The target is the glycine cleavage system H protein from Pseudomonas.

Target sequence: MSELRFTVDHEWLRAEADGSITVGITPYAQESLGDVVFVQLPDLQAYTQHAEVSVVESVKAASSINMPLDGEVVEVNSVLDDTPELVNEDALGAGWFFRFIPQDADAIHGLLDQDAYDRLIKANAQA

Starting nanobody, numbered sequentially rather than by an antibody scheme: QLQLVESGGGLVQPGGSLRLSCEASGFTFYKYNNYWYRQAPGKQRELVAFIVSSGIYFYADSVKGRFTISRDNAKNTVYLQMNSLRPEDTAIYYCVTYVLSGGDANDYWGKGTPVTVSS

Backbone model:
Amino acid sequence: MSELRFTVDHEWLRAEADGSITVGITPYAQESLGDVVFVQLPDLQAYTQHAEVSVVESVKAASSINMPLDGEVVEVNSVLDDTPELVNEDALGAGWFFRFIPQDADAIHGLLDQDAYDRLIKANAQA
Amino acid sequence: QLQLVESGGGLVQPGGSLRLSCEASGFTFYKYNNYWYRQAPGKQRELVAFIVSSGIYFYADSVKGRFTISRDNAKNTVYLQMNSLRPEDTAIYYCVTYVLSGGDANDYWGKGTPVTVSS
């Protein structure tokens, strides 16, 4: 069983049994953005860490999603093209954005664990 | 047993700088998440910055751009470089290490190092 890992930019990552990594935005990010109405999903290609790969638009704002680790995007959740509200309804599940094969299979373990991410969002809420 | 010792606090004028140190003993510090918290008189403790085992870091909005967290693994020490200090940075600064062992999760806190920013 793999635990979730997180970026400071509010992306969640889940390692899959086949070696791919599934990426989405956290419930905190979705709540901060408001109701998501459009998702621009990435192309199937290689990206370096921090490259912009996706855009999320809500009724009140737009935000970029950056590549969390070096790797190659191999699948996108094309359901979001027609049904972006899945992000609002199930950010950690059906609202996933894309899957990629990491260049370094161990890199995901360097990202934030749940404890660090919980402290990060608590600090933002108290600001 | 893990022990954390903060140092480097003191009295400084607005606009000045201080470097806080947190030296750990009893464990390999870089294997764990390391946090700086502060508590001003009459206020709740607040997270200032952290560095996780991999070196990813975070800063609270109130200190972003002025404070820098860093780590020296060979010295088992975490630093907080505080620049452009303001009176609102006055607080006791605490070094914290989160340890998960045997299903039990614990924060280990140092005694704190006081920082006063005033003219």

All structures and binding effects here come from computed models of the complex, not from measurements.

Does F58D improve, impair or maintain the nanobody's binding?

Prediction: It likely impairs binding severely compared with the starting design, which is the first reference. The binder's framework residue F58 lies against the target's L120 and A123, and with aspartate there the model finds no reliable way to dock the two proteins. A short, charged side chain probably cannot cover this nonpolar stretch of helix as a phenyl ring does.

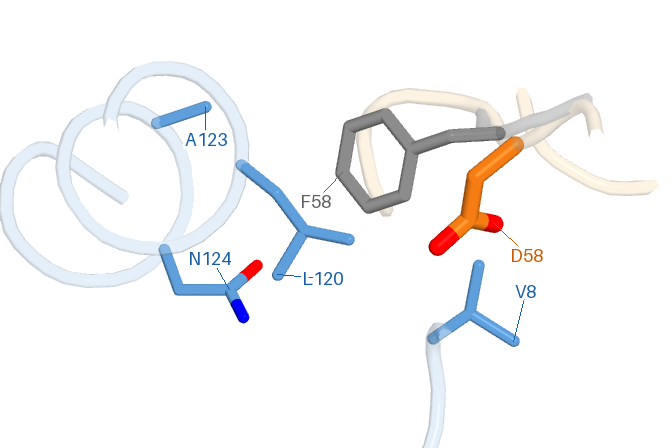
F58D laid onto the reference pose, with the old side chain gray, the new one orange and target residues V8, L120, A123 and N124 blue. The close-ups each come from a single predicted structure, whose polar contacts are dashed; some don't hold up in repeat predictions, and the text doesn't count them.

Do I56Y and D107Q together improve complementarity with the target?

Prediction: No, modelled binding worsens sharply. In the reference, I56 in CDR2 rests on the target's L111 and L112, while D107 in CDR3 forms a salt bridge with the target's R119. The mutant has no dependable placement. Tyrosine may crowd the leucines and glutamine lacks the charge for a salt bridge, so either swap could be responsible.

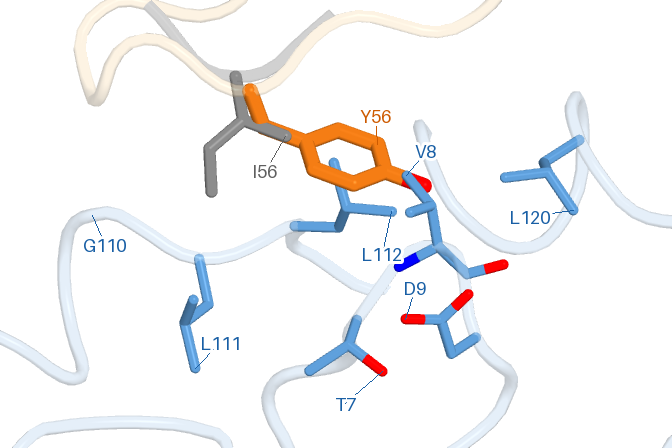
I56Y overlaid on the reference pose, with target residues T7, V8, D9, G110, L111, L112 and L120.

Following Y98R and D107E, how does the binder compare with the reference?

Prediction: It is expected to bind far worse. The binder's Y98, in CDR3, normally sits against the target's D115, close to the salt bridge from D107, but the mutant's binding mode is uncertain. Arginine brings positive charge near the target's R119, and glutamate, though still acidic, may be too long for the original pairing.

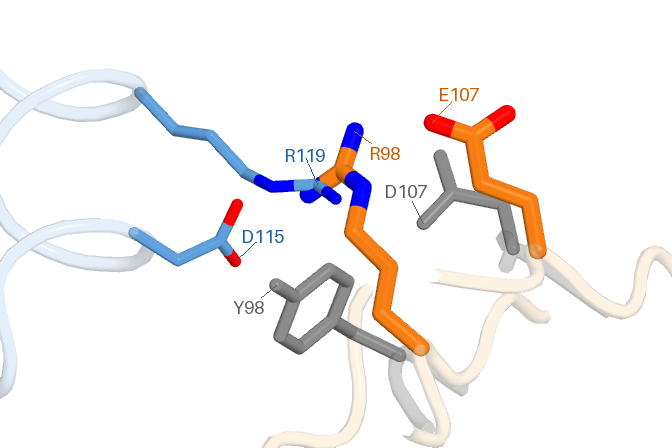
Y98R and D107E placed on the reference pose beside the target's D115 and R119.

Suppose someone swaps in N106E. Is that an upgrade for binding?

Prediction: Yes, a computed upgrade, and this mutant becomes the reference. Position 106 in the binder's CDR3 makes no lasting contact with the target as either asparagine or glutamate, so contacts do not explain the gain. Extra negative charge next to D107 might help attract the target's R119 from a distance.

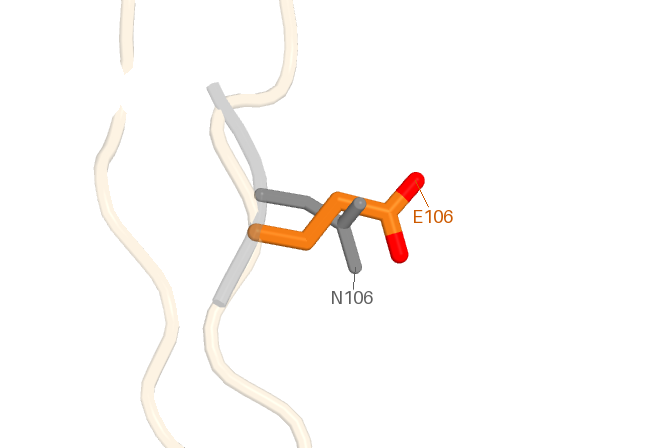
N106E in close-up, with no target residue near enough to draw.

If the binder also carries Y30S and Y57T, does its binding get stronger?

Prediction: Yes, it is predicted to get stronger, and both swaps join N106E in the reference. Position 30 in CDR1 has no consistent target contact before or after, and position 57 in CDR2 only grazes the target's V8 in either form. Both swaps trade an aromatic ring for a small polar side chain, but the contacts do not reveal which one helps, or why.

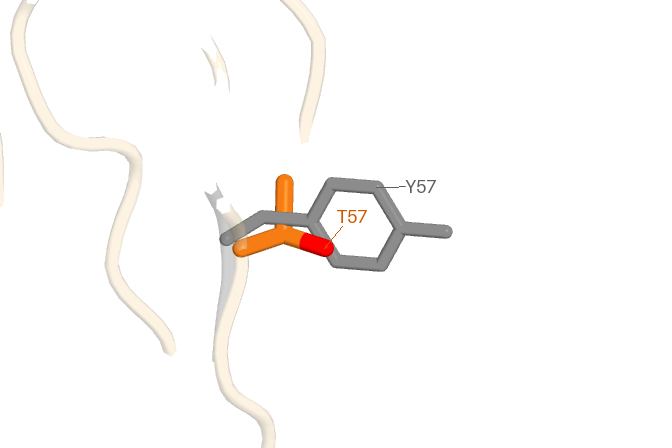
Y57T, with no target residue within drawing range.

Is binding enhanced in the mutant with F58I and D107Y?

Prediction: No, modelled binding is greatly diminished, and no convincing complex forms. Isoleucine keeps binder position 58 hydrophobic, but its branched shape may cover the target's L120 and A123 less well than a ring. Tyrosine at 107 also gives up the charge that pairs with the target's R119, so this mutant cannot tell us whether isoleucine alone is tolerated.

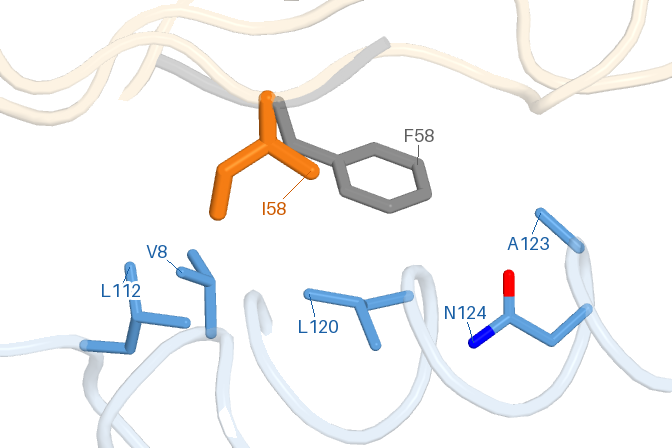
F58I superimposed on the reference pose, with the target's V8, L112, L120, A123 and N124.

Does Y98R on its own improve, impair or maintain binding?

Prediction: It likely impairs binding heavily. Where the binder's tyrosine leans on the target's D115, arginine leaves the model without a trustworthy pose, even with D107 intact. Arginine might seem a natural partner for aspartate, but the target's R119 is one helical turn away. Repulsion from that residue, loss of the ring's packing, or both could outweigh the attraction.

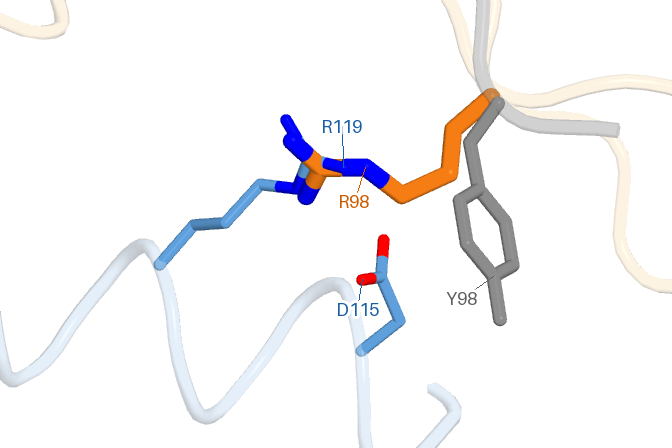
Y98R set onto the reference pose near the target's D115 and R119.

Does S54Y improve the fit at the interface?

Prediction: No, predicted binding becomes much worse. The binder's S54, in CDR2, nestles against the target's G110 and hydrogen bonds to its backbone, whereas the tyrosine mutant cannot be placed with confidence. Glycine lets a small residue approach the main chain closely. Tyrosine also has a hydroxyl, but probably holds it too far out to make the same bond.

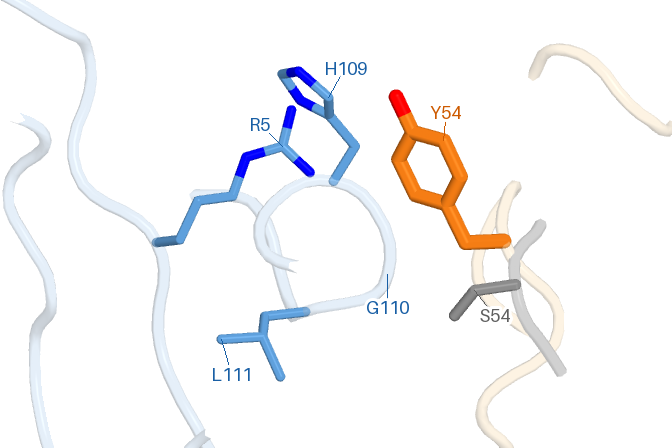
S54Y with the target's R5, H109, G110 and L111.

After I56Y and D107W, how does binding compare with that of the reference?

Prediction: It is far weaker in the model, with no well-defined docking. The binder's I56 no longer offers a compact aliphatic surface to the target's L111 and L112, and tryptophan at 107 has no charge to offer R119. Aromatic rings can stack against arginine, but there is no sign of that compensating in this pair.

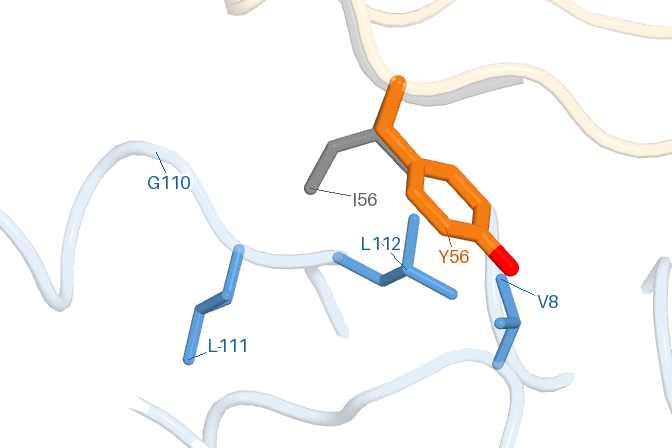
I56Y laid over the reference pose, alongside target residues V8, G110, L111 and L112.

Suppose I56Y is combined with Y98R. Would that be an upgrade?

Prediction: No, a steep predicted downgrade. The swaps alter both the CDR2 contact with the target's L111 and L112 and the CDR3 contact with its D115, and the resulting arrangement is unreliable. Since Y98R is already very damaging alone, this mutant says little about tyrosine at binder position 56.

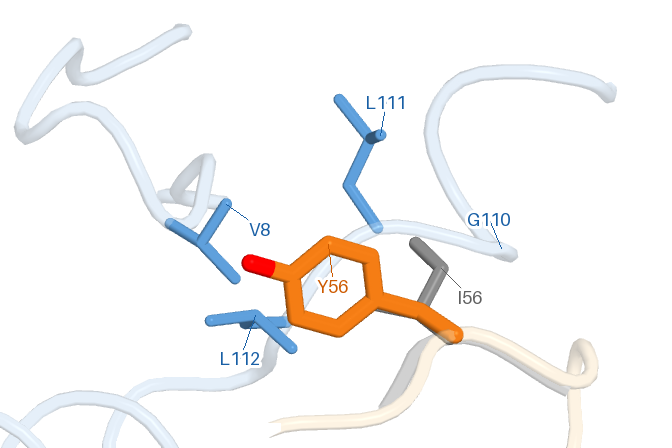
I56Y from this pair, mapped onto the reference pose with the target's V8, G110, L111 and L112.

If the binder carries I56F and D107W, does it hold the target more strongly?

Prediction: No, binding is expected to weaken drastically, and no credible pose emerges. Phenylalanine at binder position 56 lacks tyrosine's hydroxyl, yet the pairing with D107W still fares badly. The ring may be too bulky for the target's L111 and L112, or losing the salt bridge to its R119 may be enough.

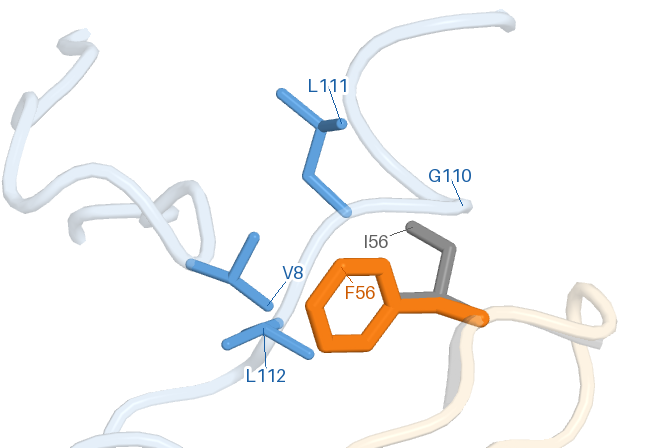
I56F overlaid on the reference pose near the target's V8, G110, L111 and L112.

Is binding enhanced by F58N together with Y98R?

Prediction: No, computed binding is severely diminished, and the complex is left unresolved. The binder loses the ring that covers the target's L120 and A123 along with the ring beside its D115. Polar asparagine seems a poor match for a nonpolar patch, although Y98R could account for the loss by itself.

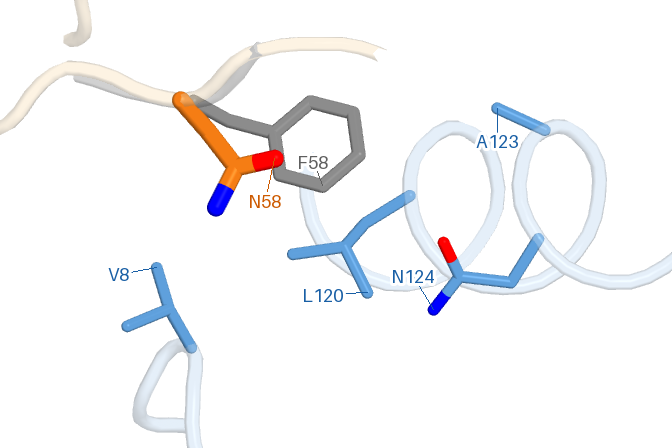
F58N placed on the reference pose, with target residues V8, L120, A123 and N124.

Is N33W likely to improve, impair or maintain binding?

Prediction: It likely impairs binding by a wide margin. The binder's N33, in CDR1, hydrogen bonds to the target's D113, and with tryptophan the model cannot settle on a bound position. Tryptophan can donate a hydrogen bond too, but its large, rigid ring system probably does not fit where the small amide does.

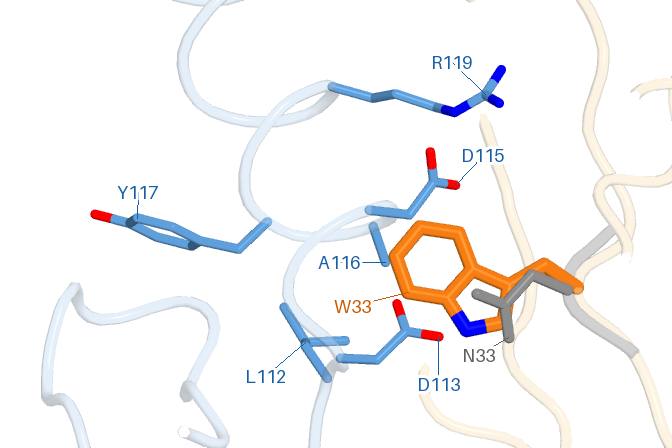
N33W superimposed on the reference pose among the target's L112, D113, D115, A116, Y117 and R119.

Do F29S and T57M make the binder a better match for the target?

Prediction: Yes, predicted binding improves, and both swaps are carried into the reference. Position 29 in CDR1 makes no persistent target contact with either side chain, and M57, like the threonine before it, merely brushes the target's V8. The contacts leave the gain unexplained. An indirect effect on loop shape is possible, but neither swap can be credited separately.

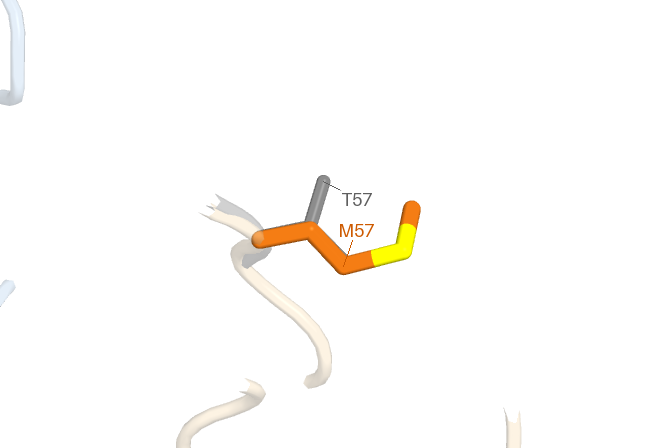
T57M in close-up, with the target too distant to be drawn.

With F50M and S54N in place, how does the binder compare with the reference?

Prediction: It is modelled to bind much worse, with no secure docking geometry. In the reference, F50 in CDR2 presses on the target's L112, A116 and L120, and S54 bonds to the backbone of its G110. Flexible methionine may fill the hydrophobic patch less well, and asparagine may be too large beside the glycine, but their effects cannot be separated.

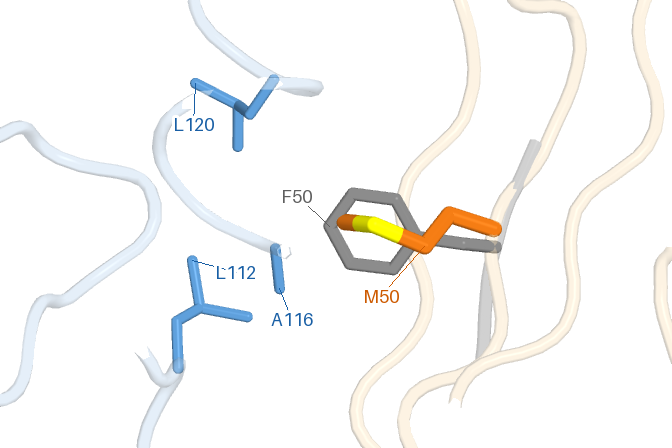
F50M with the target's L112, A116 and L120.

Suppose the only swap is I56K. Is that an upgrade for binding?

Prediction: No, a major downgrade is expected. The binder's isoleucine meets the target's L111 and L112, while the lysine mutant yields no reliable complex. This swap shows that position 56 matters in its own right, probably because a charged group is costly to bury against leucines.

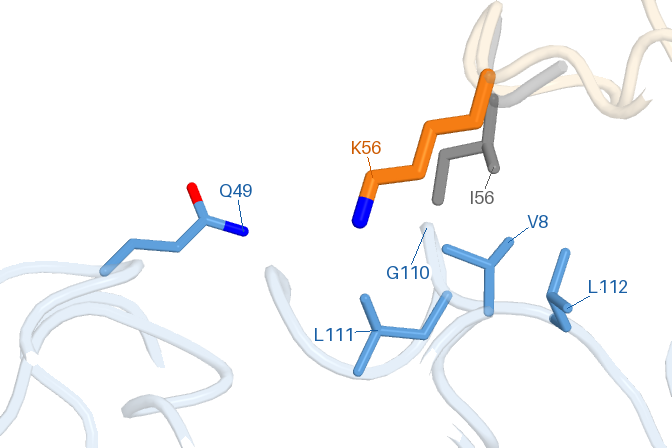
I56K set onto the reference pose, with target residues V8, Q49, G110, L111 and L112.

If the binder carries Y35V and Y98K, does its binding get stronger?

Prediction: No, modelled binding weakens greatly, and the mutant's placement is doubtful. In the reference, Y35 in CDR1 hydrogen bonds to the target's D115 and lies against its A116 and R119, while the binder's Y98 also touches D115. Valine is shorter and its side chain cannot hydrogen bond, and lysine repeats the positive charge tried in Y98R. Either or both may contribute.

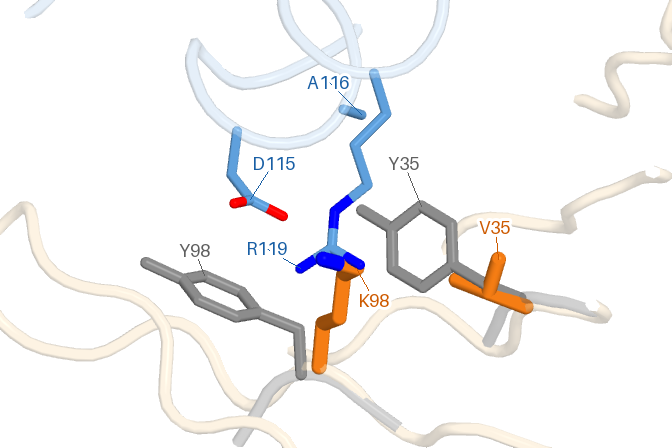
Y35V and Y98K laid onto the reference pose beside the target's D115, A116 and R119.

Which design comes out best overall?

The best carries F29S, Y30S, Y57M (by way of threonine) and N106E. It is predicted to bind far better than the starting design, although confidence in its modelled interface is only moderate.

Final sequence: QLQLVESGGGLVQPGGSLRLSCEASGFTSSKYNNYWYRQAPGKQRELVAFIVSSGIMFYADSVKGRFTISRDNAKNTVYLQMNSLRPEDTAIYYCVTYVLSGGDAEDYWGKGTPVTVSS

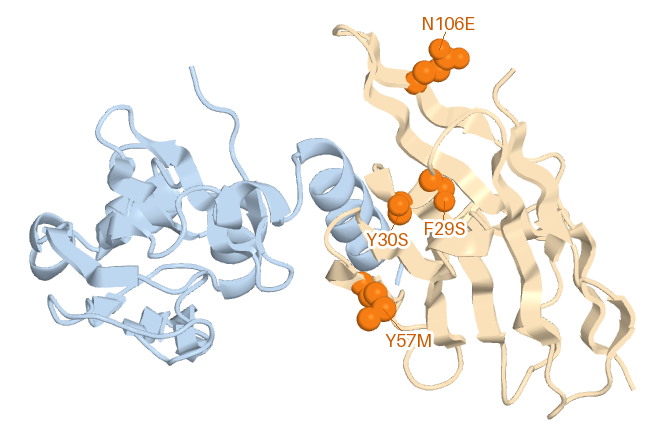
The whole final complex, with the target pale blue, the binder pale orange and side chains that differ from the start as orange spheres.

What does this target want from a binder?

The predictions favor hydrophobic cover for the target's L111, L112, A116, L120 and A123, supplied by the binder's L47, F50, V52, I56 and F58. Beside that patch, they favor small polar side chains, with the binder's S54 bonding to the backbone of the target's G110 and N33 to its D113. The target's D115 is met by the binder's Y35 and Y98, and its R119 by a hydrogen bond from Y37 and a salt bridge from D107.

The evidence is clearest for binder positions 33, 54, 56, 58 and 98, each changed alone. Positions 35, 50 and 107 change only in pairs, and the roles of 37, 47 and 52 rest on modelled contacts.

The predictions argue against charge at binder positions 56 and 58, bulky rings at 33 and 54, and a positive side chain at 98. They favor keeping the contacting residues intact and varying those around them, as with the binder's S29, S30, M57 and E106.